# A minibinder and its mutants against a DUF3795 protein

The target was the DUF3795 domain-containing protein from Desulfitobacterium.

Target sequence: MAIWRLMIMDKDLTSFCGLWCNDCIPGNEKLYALASELYQLLMDIDFKDYVKIKSQKVAEFRDYDIFINVLEAFEKLHCYNYCRKGPCSEAGCAQSCKVRVCAIKKGLEGCWECNAYFSCEYIAEMQLFHPDIKHNLAMIKELGTDNWQERRGRHYNWSKQLGIRFTP

Starting binder sequence: SLKFFLTIFRRAEKHLLASGGESQRALERFQRAHRRLKAAAKRARRKVRQGRMSPADGAKVVGAYKKADRRYNRVMRQVARWARERAQ

A model of the two together, with the target as the first chain:
């Protein structure tokens, strides 16, 4: 069962621009499932009414309405499909739209097939947030979509979580 | 809120139809939004019984759900038709 999911999803999880979709926050299915379940539970038990009582003892609950607004906003972030198929979420990466459109228009499987990806302005703009995107494209070009994920670099420029870095 | 979930419902519908029913995430979000609208209607009925919501306000919530439910069923039948056609 797990083997079938892994094999079927590898190409679908490889974006045109050289990102692994499971590393993307908008594509983190567990995050949105948990947010959705929490929201529904809070509504089902009328937690807001409890907050009116408890905000005298727990001052943070005075911000409950703001918290609910943030929790609802997760729906604006969650992608509607994997990056290769789209469509993107309302708050998804705008640069992936330009890159995806360009790659599709050129008939490419991904930007690793474009001779100019190292000098591409669209890729350079994405590098501001995705520091190792050109490394990823090189790994995809060398290893193919089925074998590159273990060699991918850091996904976000702010993350100290080491994905797989290019260290031996 | 009811307005928020109706918005998500319609956006998910749009993307599901645009994908010919093949977007798994759009499908899941459409189904989730439908479940949340159903839950809102159930809560509204409970609050009316408890005297915490007026019958008129409850009817508005329940009516919005019933309208969304009819649309949901219509869309899901279309998705099923597309799936059958692709299997041929």
């Amino acid at each position: 069962m797990a083997i079938w999911r892994l094999m079927i999803m590898d190409k679908d999880l490889t974006s045109f621009c050289g990102l692994w979709c499971n590393d993307c926050i908008p594509g983190n299915e567990k995050l949105y499932a948990l947010a959705s379940e929490l929201y529904q539970l809070l509504m089902d038990i009328d937690f807001k009414d409890y907050v009116k009582i408890k905000s005298q003892k727990v001052a943070e609950f005075r911000d409950y309405d703001i918290f609910i607004n943030v929790l609802e906003a997760f729906e604006k972030l969650h992608c509607y499909n994997y990056c290769r198929k789209g469509p993107c979420s309302e708050a998804g990466c705008a640069q992936s739209c330009k890159v995806r459109v360009c790659a599709i228009k050129k008939g490419l499987e991904g930007c690793w097939e474009c001779n100019a990806y190292f000098s591409c302005e669209y890729i350079a703009e994405m590098q501001l947030f995705h520091p190792d995107i050109k490394h990823n494209l090189a790994m995809i070009k060398e290893l193919g979509t089925d074998n590159w994920q273990e060699r991918r670099g850091r996904h976000y420029n702010w993350s100290k979580q080491l994905g797989i870095r290019f260290t031996p | 809120s009811l307005k928020f979930f109706l918005t998500i419902f319609r956006r998910a519908e749009k993307h599901l139809l645009a994908s010919g029913g093949e977007s798994q995430r759009a499908l899941e979000r459409f189904q989730r939004a439908h479940r949340r609208l159903k839950a809102a209607a159930k809560r509204a009925r409970r609050k009316v019984r408890q005297g915490r919501m007026s019958p008129a306000d409850g009817a508005k919530v329940v009516g919005a759900y019933k309208k969304a439910d009819r649309r949901y069923n219509r869309v899901m039948r279309q998705v099923a038709r597309w799936a059958r056609e692709r299997a041929q």

All structures were predicted, and every outcome came from comparing computed interfaces, not from measurement.

## Alanine 39 to leucine

The starting binder served as the first template. Its Ala39, in helix 2, only grazed the target's Gln40 and Asp44. Benchmarked against the template, the leucine mutant ranked lower for predicted binding and was dropped. It could not be placed reliably on the target, perhaps because a larger hydrocarbon side chain suited these polar neighbours poorly.

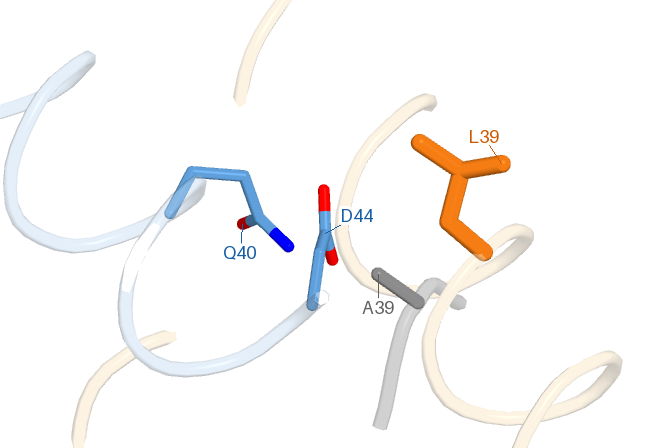
Alanine 39 (gray) to leucine (orange), with target Gln40 and Asp44 (blue). Each close-up shows one of several predicted models, with close polar atoms joined by dashes; some don't hold up in repeat predictions, and the text doesn't count them.

## Arginine 11 to histidine, arginine 43 to isoleucine, arginine 46 to asparagine

The binder's Arg11 lay against target Tyr80, Arg43 contacted target Met43 and Asp44, and Arg46 paired with target Asp46. Computationally, the triple mutant bound less favorably than the template and was set aside. Its placement was uncertain. Losing positive charge opposite the aspartates may have hurt, but no single edit could be blamed.

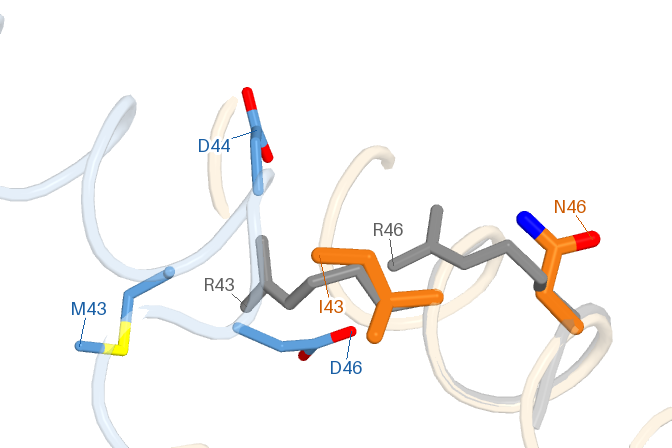
Arginine 43 to isoleucine and arginine 46 to asparagine, overlaid on the template's pose, with target Met43, Asp44 and Asp46.

## Arginine 43 to aspartate

In helix 2, Arg43 rested on target Met43 and formed a salt bridge with target Asp44. Predicted affinity went down with aspartate, so arginine stayed. No dependable binding geometry emerged. A short acidic side chain would probably lose the methionine contact and repel the target's aspartate, and the loss of this arginine may also have weakened the preceding mutant.

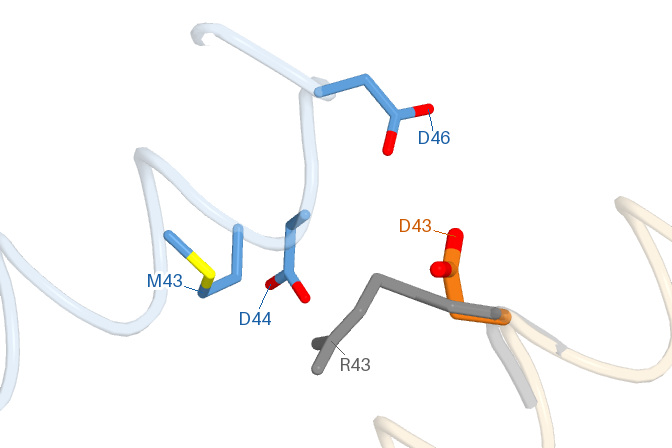
Arginine 43 to aspartate, overlaid on the template's pose, with target Met43, Asp44 and Asp46.

## Arginine 25 to methionine

Early in helix 2, Arg25 paired with target Glu29, hydrogen-bonded to the target backbone at Gly27 and Asn81, and lay along the target loop from Cys79 to Tyr82. With methionine, predicted binding stayed put, and the template was unchanged. Methionine kept the loop packing without the polar bonds, suggesting that a long side chain mattered more here than charge.

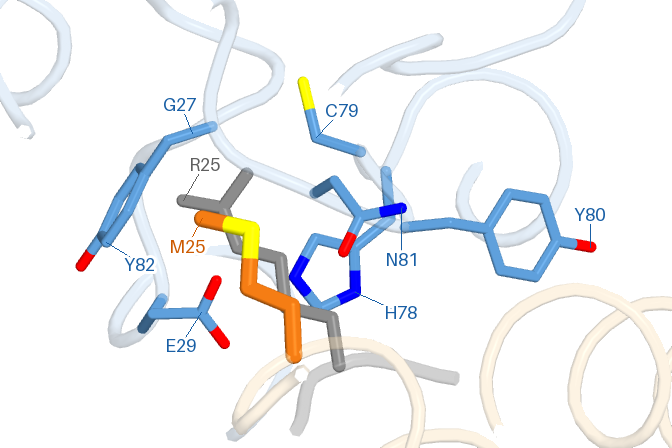
Arginine 25 to methionine, with target Gly27, Glu29 and His78 through Tyr82.

## Histidine 15 to aspartate, arginine 25 to methionine, arginine 46 to asparagine

The binder's His15 and Arg25 both touched target Tyr80, while its Arg46 paired with target Asp46. Once these edits were made, the modelled interaction was undermined, and none was kept. The mutant had no well-defined position on the target. Since the methionine had been tolerated alone, the cost probably came from the other edits or their combination.

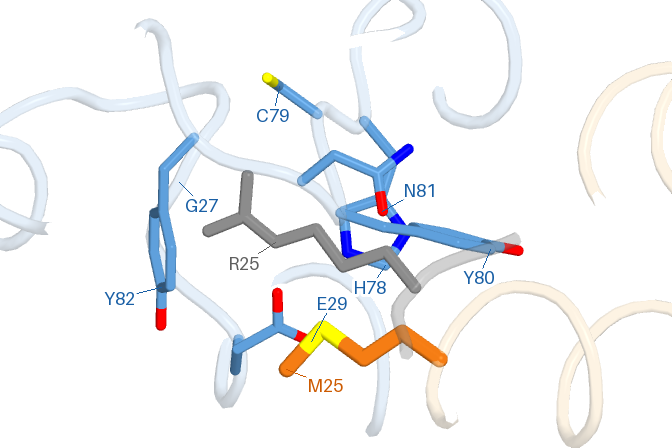
Arginine 25 to methionine within the triple mutant, with target Gly27, Glu29 and His78 through Tyr82.

## Arginine 46 to glutamate

Late in helix 2, Arg46 formed a salt bridge with target Asp46. Set against the template, the glutamate mutant ranked about equally for predicted binding and was not adopted. Glutamate found no lasting partner. Elsewhere, binder Arg36 lost its bridge to target Glu75, while binder Phe4 gained contact with target Tyr39. Tolerance of a reversed charge suggested that position 46 was peripheral.

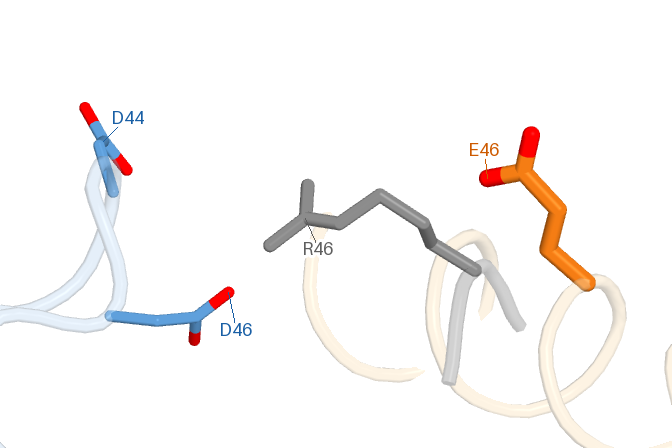
Arginine 46 to glutamate, with target Asp44 and Asp46.

## Arginine 11 to methionine

Arg11, in helix 1, leaned on target Tyr80. In the computation, the binder carrying methionine bound comparably to the template, which was retained. Methionine met the same ring, apparently standing in for the hydrocarbon stem of arginine.

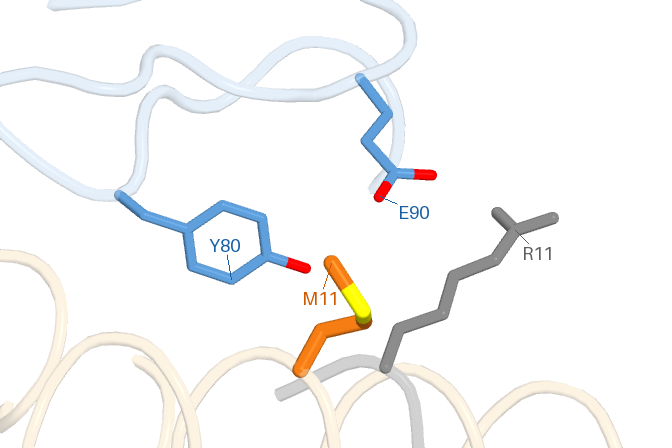
Arginine 11 to methionine, with target Tyr80 and Glu90.

## Alanine 12 to phenylalanine, arginine 25 to glutamine, arginine 36 to lysine

The binder's Ala12 brushed target Tyr80, Arg25 engaged the surrounding loop and target Glu29, and Arg36 bonded to target Ser36 and Glu75. Predicted affinity fell, and the edits were discarded. The complex was too uncertain for its contacts to be read. Phenylalanine may have crowded the loop, or the shorter polar side chains may have missed their partners.

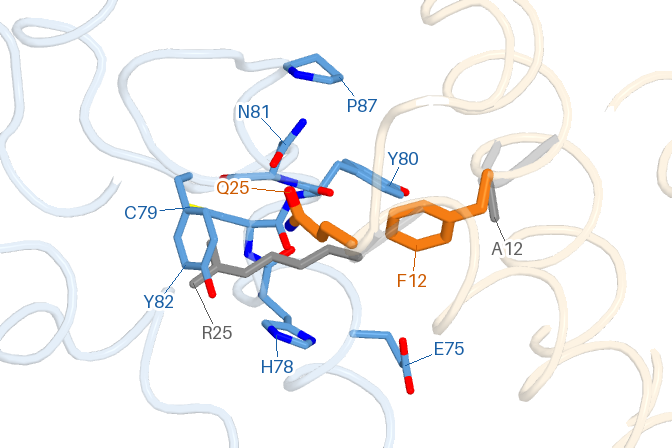
Arginine 25 to glutamine and alanine 12 to phenylalanine, overlaid on the template's pose, with target Glu75, His78 through Tyr82, and Pro87.

## Histidine 15 to tyrosine

His15, in helix 1, sat against target Tyr80. With tyrosine, expected binding held roughly level, and histidine remained. The larger ring kept that contact and also reached target Pro87, an addition that seemed to contribute little.

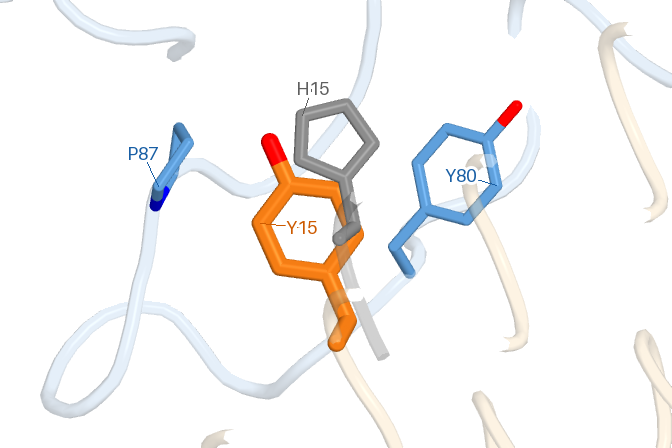
Histidine 15 to tyrosine, with target Tyr80 and Pro87.

## Phenylalanine 5 to proline, arginine 36 to methionine, alanine 39 to arginine

The binder's Phe5 rested on target Tyr39, Arg36 bonded to target Ser36 and Glu75, and Ala39 scarcely reached target Gln40 and Asp44. Once the edits were made, the predicted interaction was strengthened, and this mutant became the template.

The binder shifted on the target. Its Met36 settled against target Tyr39 and Gln40, its Arg39 lay along Gln40 and paired with target Asp44, and its Pro5 only skimmed Tyr39. Binder Arg11 gained a salt bridge and a backbone hydrogen bond with target Glu75, while binder Arg29 lost its bonds to the target backbone at Glu75 and His78. Arginine plausibly suited the polar surroundings of position 39 better than leucine had, but the gain could not be assigned to one edit.

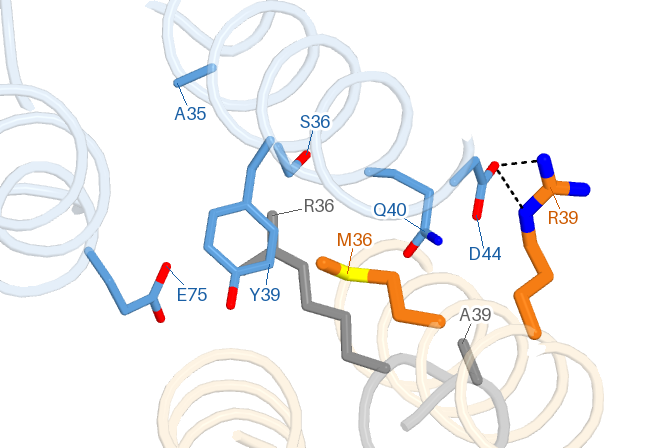
Arginine 36 to methionine and alanine 39 to arginine, with target Ser36, Tyr39, Gln40, Asp44 and Glu75.

## Arginine 29 to tyrosine

Arg29, in helix 2, now hydrogen-bonded to the target's Ser36 and Tyr32 backbone, paired with its Glu75, and touched its His78 and Tyr80. Compared with the template, the tyrosine mutant ranked higher for predicted binding and replaced it. The ring nestled among target Tyr32, Ala33, His78 and Tyr80, with hydrogen bonds to the target backbone at Glu29 and Ala33. Fitting this largely aromatic site apparently outweighed the lost salt bridge.

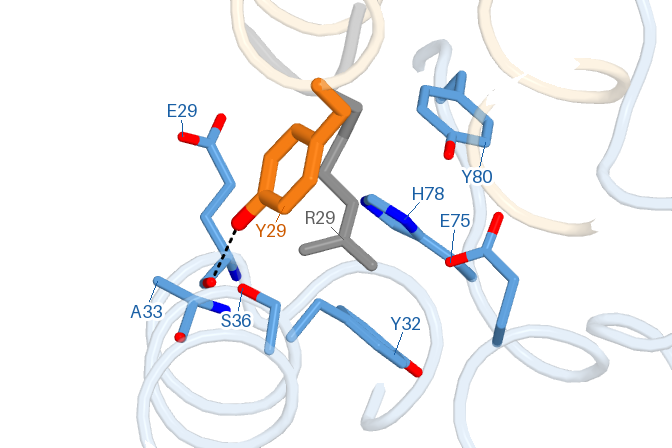
Arginine 29 to tyrosine, with target Glu29, Tyr32, Ala33, Ser36, Glu75, His78 and Tyr80.

## Tyrosine 29 to histidine

The binder's new Tyr29 spanned the target's helix at Tyr32 and Ala33 and its loop at His78 and Tyr80. Computationally, the histidine mutant bound unfavorably beside the template, so tyrosine was kept. Histidine retained the aromatic neighbours and hydrogen-bonded to target Glu29, but lost target Ala33. The smaller ring probably filled the site less completely.

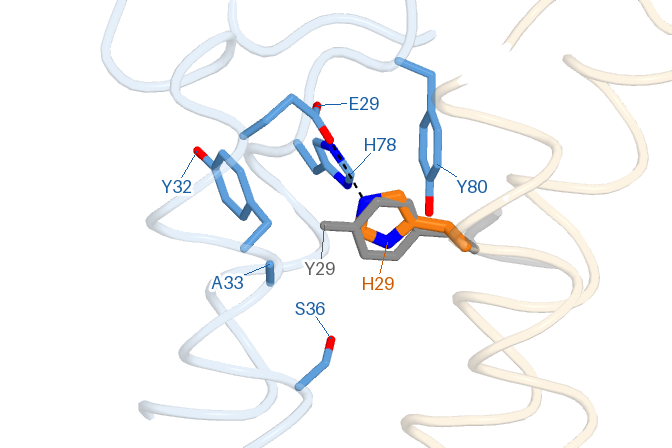
Tyrosine 29 to histidine, with target Glu29, Tyr32, Ala33, His78 and Tyr80.

## Histidine 15 to asparagine

In this template, binder His15 touched target Tyr80 and hydrogen-bonded to target Asn81. With asparagine, modelled binding stayed about where it was, and the edit was not carried forward. Both contacts survived, suggesting that an amide could do the ring's work.

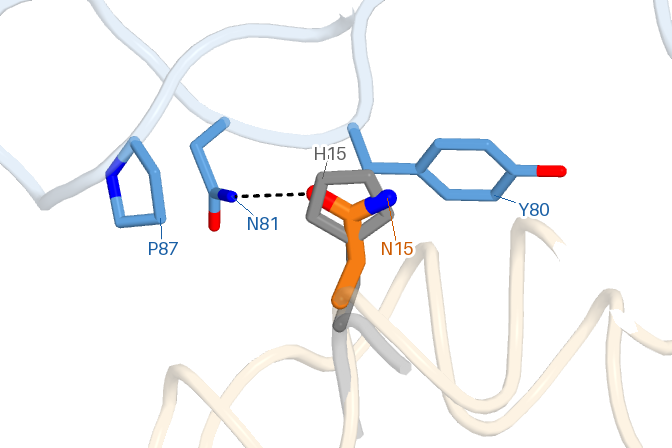
Histidine 15 to asparagine, with target Tyr80, Asn81 and Pro87.

## Tyrosine 29 to asparagine, arginine 32 to tyrosine, arginine 39 to tyrosine

Along helix 2, Tyr29 occupied the aromatic site, Arg32 contacted target Ala33, Ser36 and Glu37, and Arg39 met target Gln40 and Asp44. Once all three were replaced, the predicted interaction was severely undermined, and the template stood. No trustworthy arrangement of the complex was found. Removing the ring at position 29 together with the charges facing the target's acids probably compounded the damage.

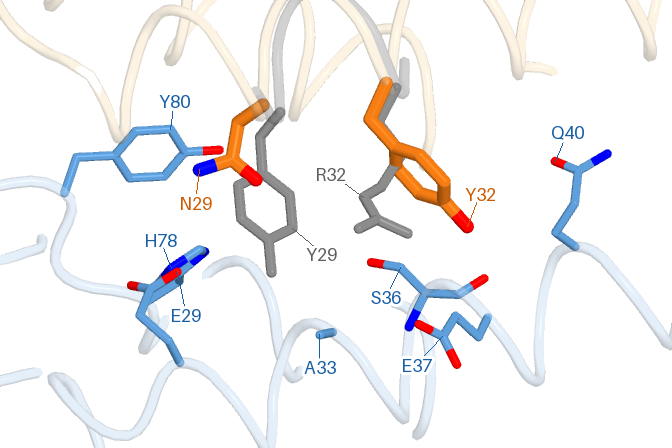
Tyrosine 29 to asparagine and arginine 32 to tyrosine, with target Ala33, Ser36, Glu37, His78 and Tyr80.

## Phenylalanine 4 to tyrosine

Phe4, in helix 1, was lodged among target Ser36, Tyr39, Glu72 and Glu75. Benchmarked against the template, the tyrosine mutant ranked higher for computed binding and took its place. The ring kept those neighbours and added a hydrogen bond to the backbone of target Ser36. That bond likely explained the gain, although binder Tyr29 gave up its bond to target Glu29 and its packing against target Ala33.

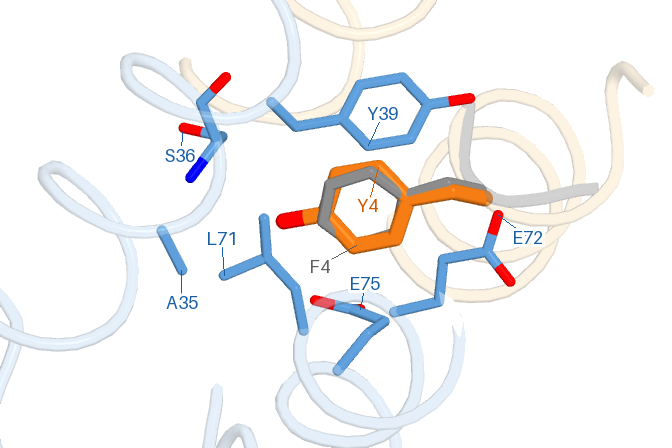
Phenylalanine 4 to tyrosine, with target Ser36, Tyr39, Glu72 and Glu75.

## Isoleucine 8 to arginine

One turn along helix 1, Ile8 pressed against target Glu75. In the prediction, the binder carrying arginine bound far less favorably than the template, and isoleucine stayed. Arginine formed a salt bridge with that glutamate and a hydrogen bond to target Ser36, so its own contacts did not explain the drop. It may have displaced its neighbours: binder Arg11 lost its packing against Glu75, and binder Tyr29 lost its contacts with target Tyr32 and Ala33.

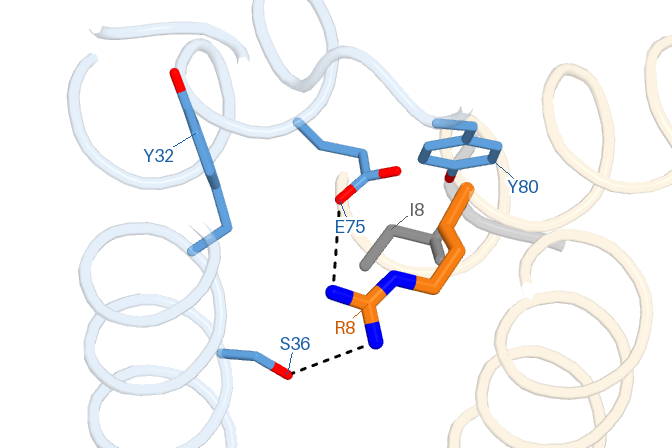
Isoleucine 8 to arginine, with target Tyr32, Ser36, Glu75 and Tyr80.

## Arginine 32 to lysine

The binder's Arg32 lay over target Ala33, hydrogen-bonded to target Ser36 and paired with target Glu37. Predicted affinity stayed about the same with lysine, leaving the template in place. Only the serine bond persisted, while binder Ser23 gained a bond to target Asn81. The salt bridge therefore appeared dispensable.

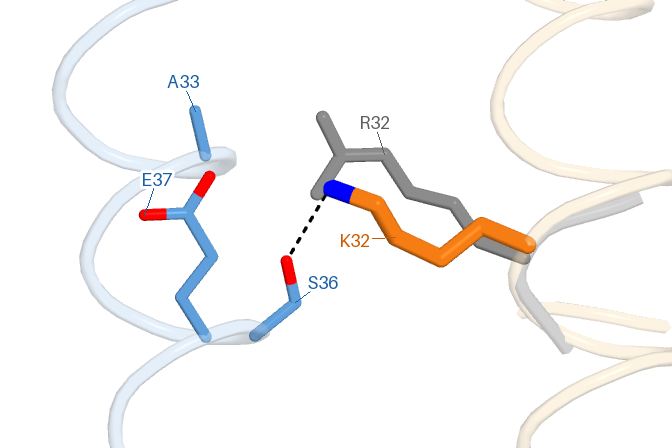
Arginine 32 to lysine, with target Ala33, Ser36 and Glu37.

## Lysine 14 to arginine

Lys14, in helix 1, formed a salt bridge with target Glu90. With arginine, computed binding was essentially unmoved, and lysine was retained. The bridge was preserved, so either positive side chain seemed adequate.

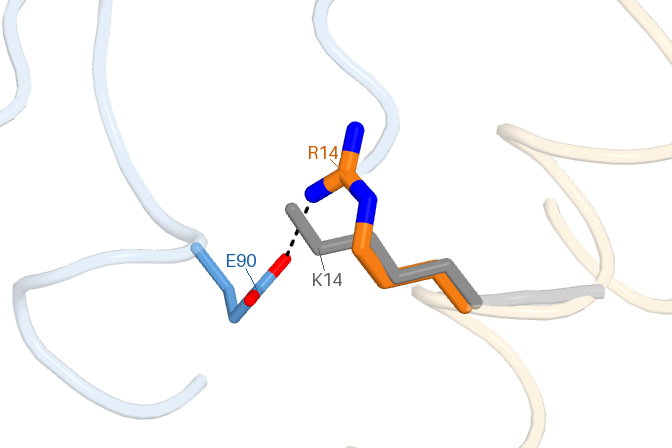
Lysine 14 to arginine, with target Glu90.

## The final template and what the predictions favored

The best design carried phenylalanine 4 to tyrosine, phenylalanine 5 to proline, arginine 29 to tyrosine, arginine 36 to methionine and alanine 39 to arginine. It ranked far above the starting binder for predicted binding, and its interface was modelled with confidence.

Final binder sequence: SLKYPLTIFRRAEKHLLASGGESQRALEYFQRAHRMLKRAAKRARRKVRQGRMSPADGAKVVGAYKKADRRYNRVMRQVARWARERAQ

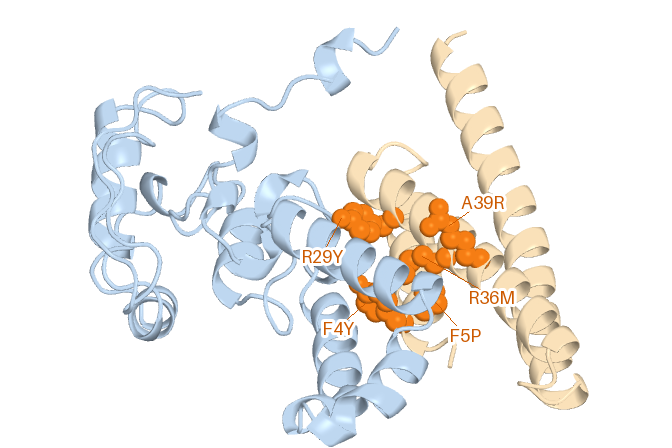
The final complex, with the target pale blue, the binder pale orange and side chains that differ from the start as orange spheres.

The predictions most clearly favored tyrosines at binder positions 4 and 29, each combining ring packing with a hydrogen bond to the target backbone. They also favored arginine at 43, opposite target Met43 and Asp44. Methionine at 36, against target Tyr39 and Gln40, and arginine at 39, facing Asp44, were favored as a set with proline at 5.

Around target Tyr80, binder positions 11, 15 and 25 accepted single edits that preserved packing, though 11 and 25 were varied only before the binder shifted. Positions 14 and 32 took either lysine or arginine, and 46 tolerated a reversed charge.

The predictions argued against leucine at 39, aspartate at 43, a smaller side chain at 29 and, especially, arginine in place of the compact, nonpolar isoleucine at 8. Although the target offered many acidic partners, a new salt bridge was expected to be a poor trade when nearby packing was lost.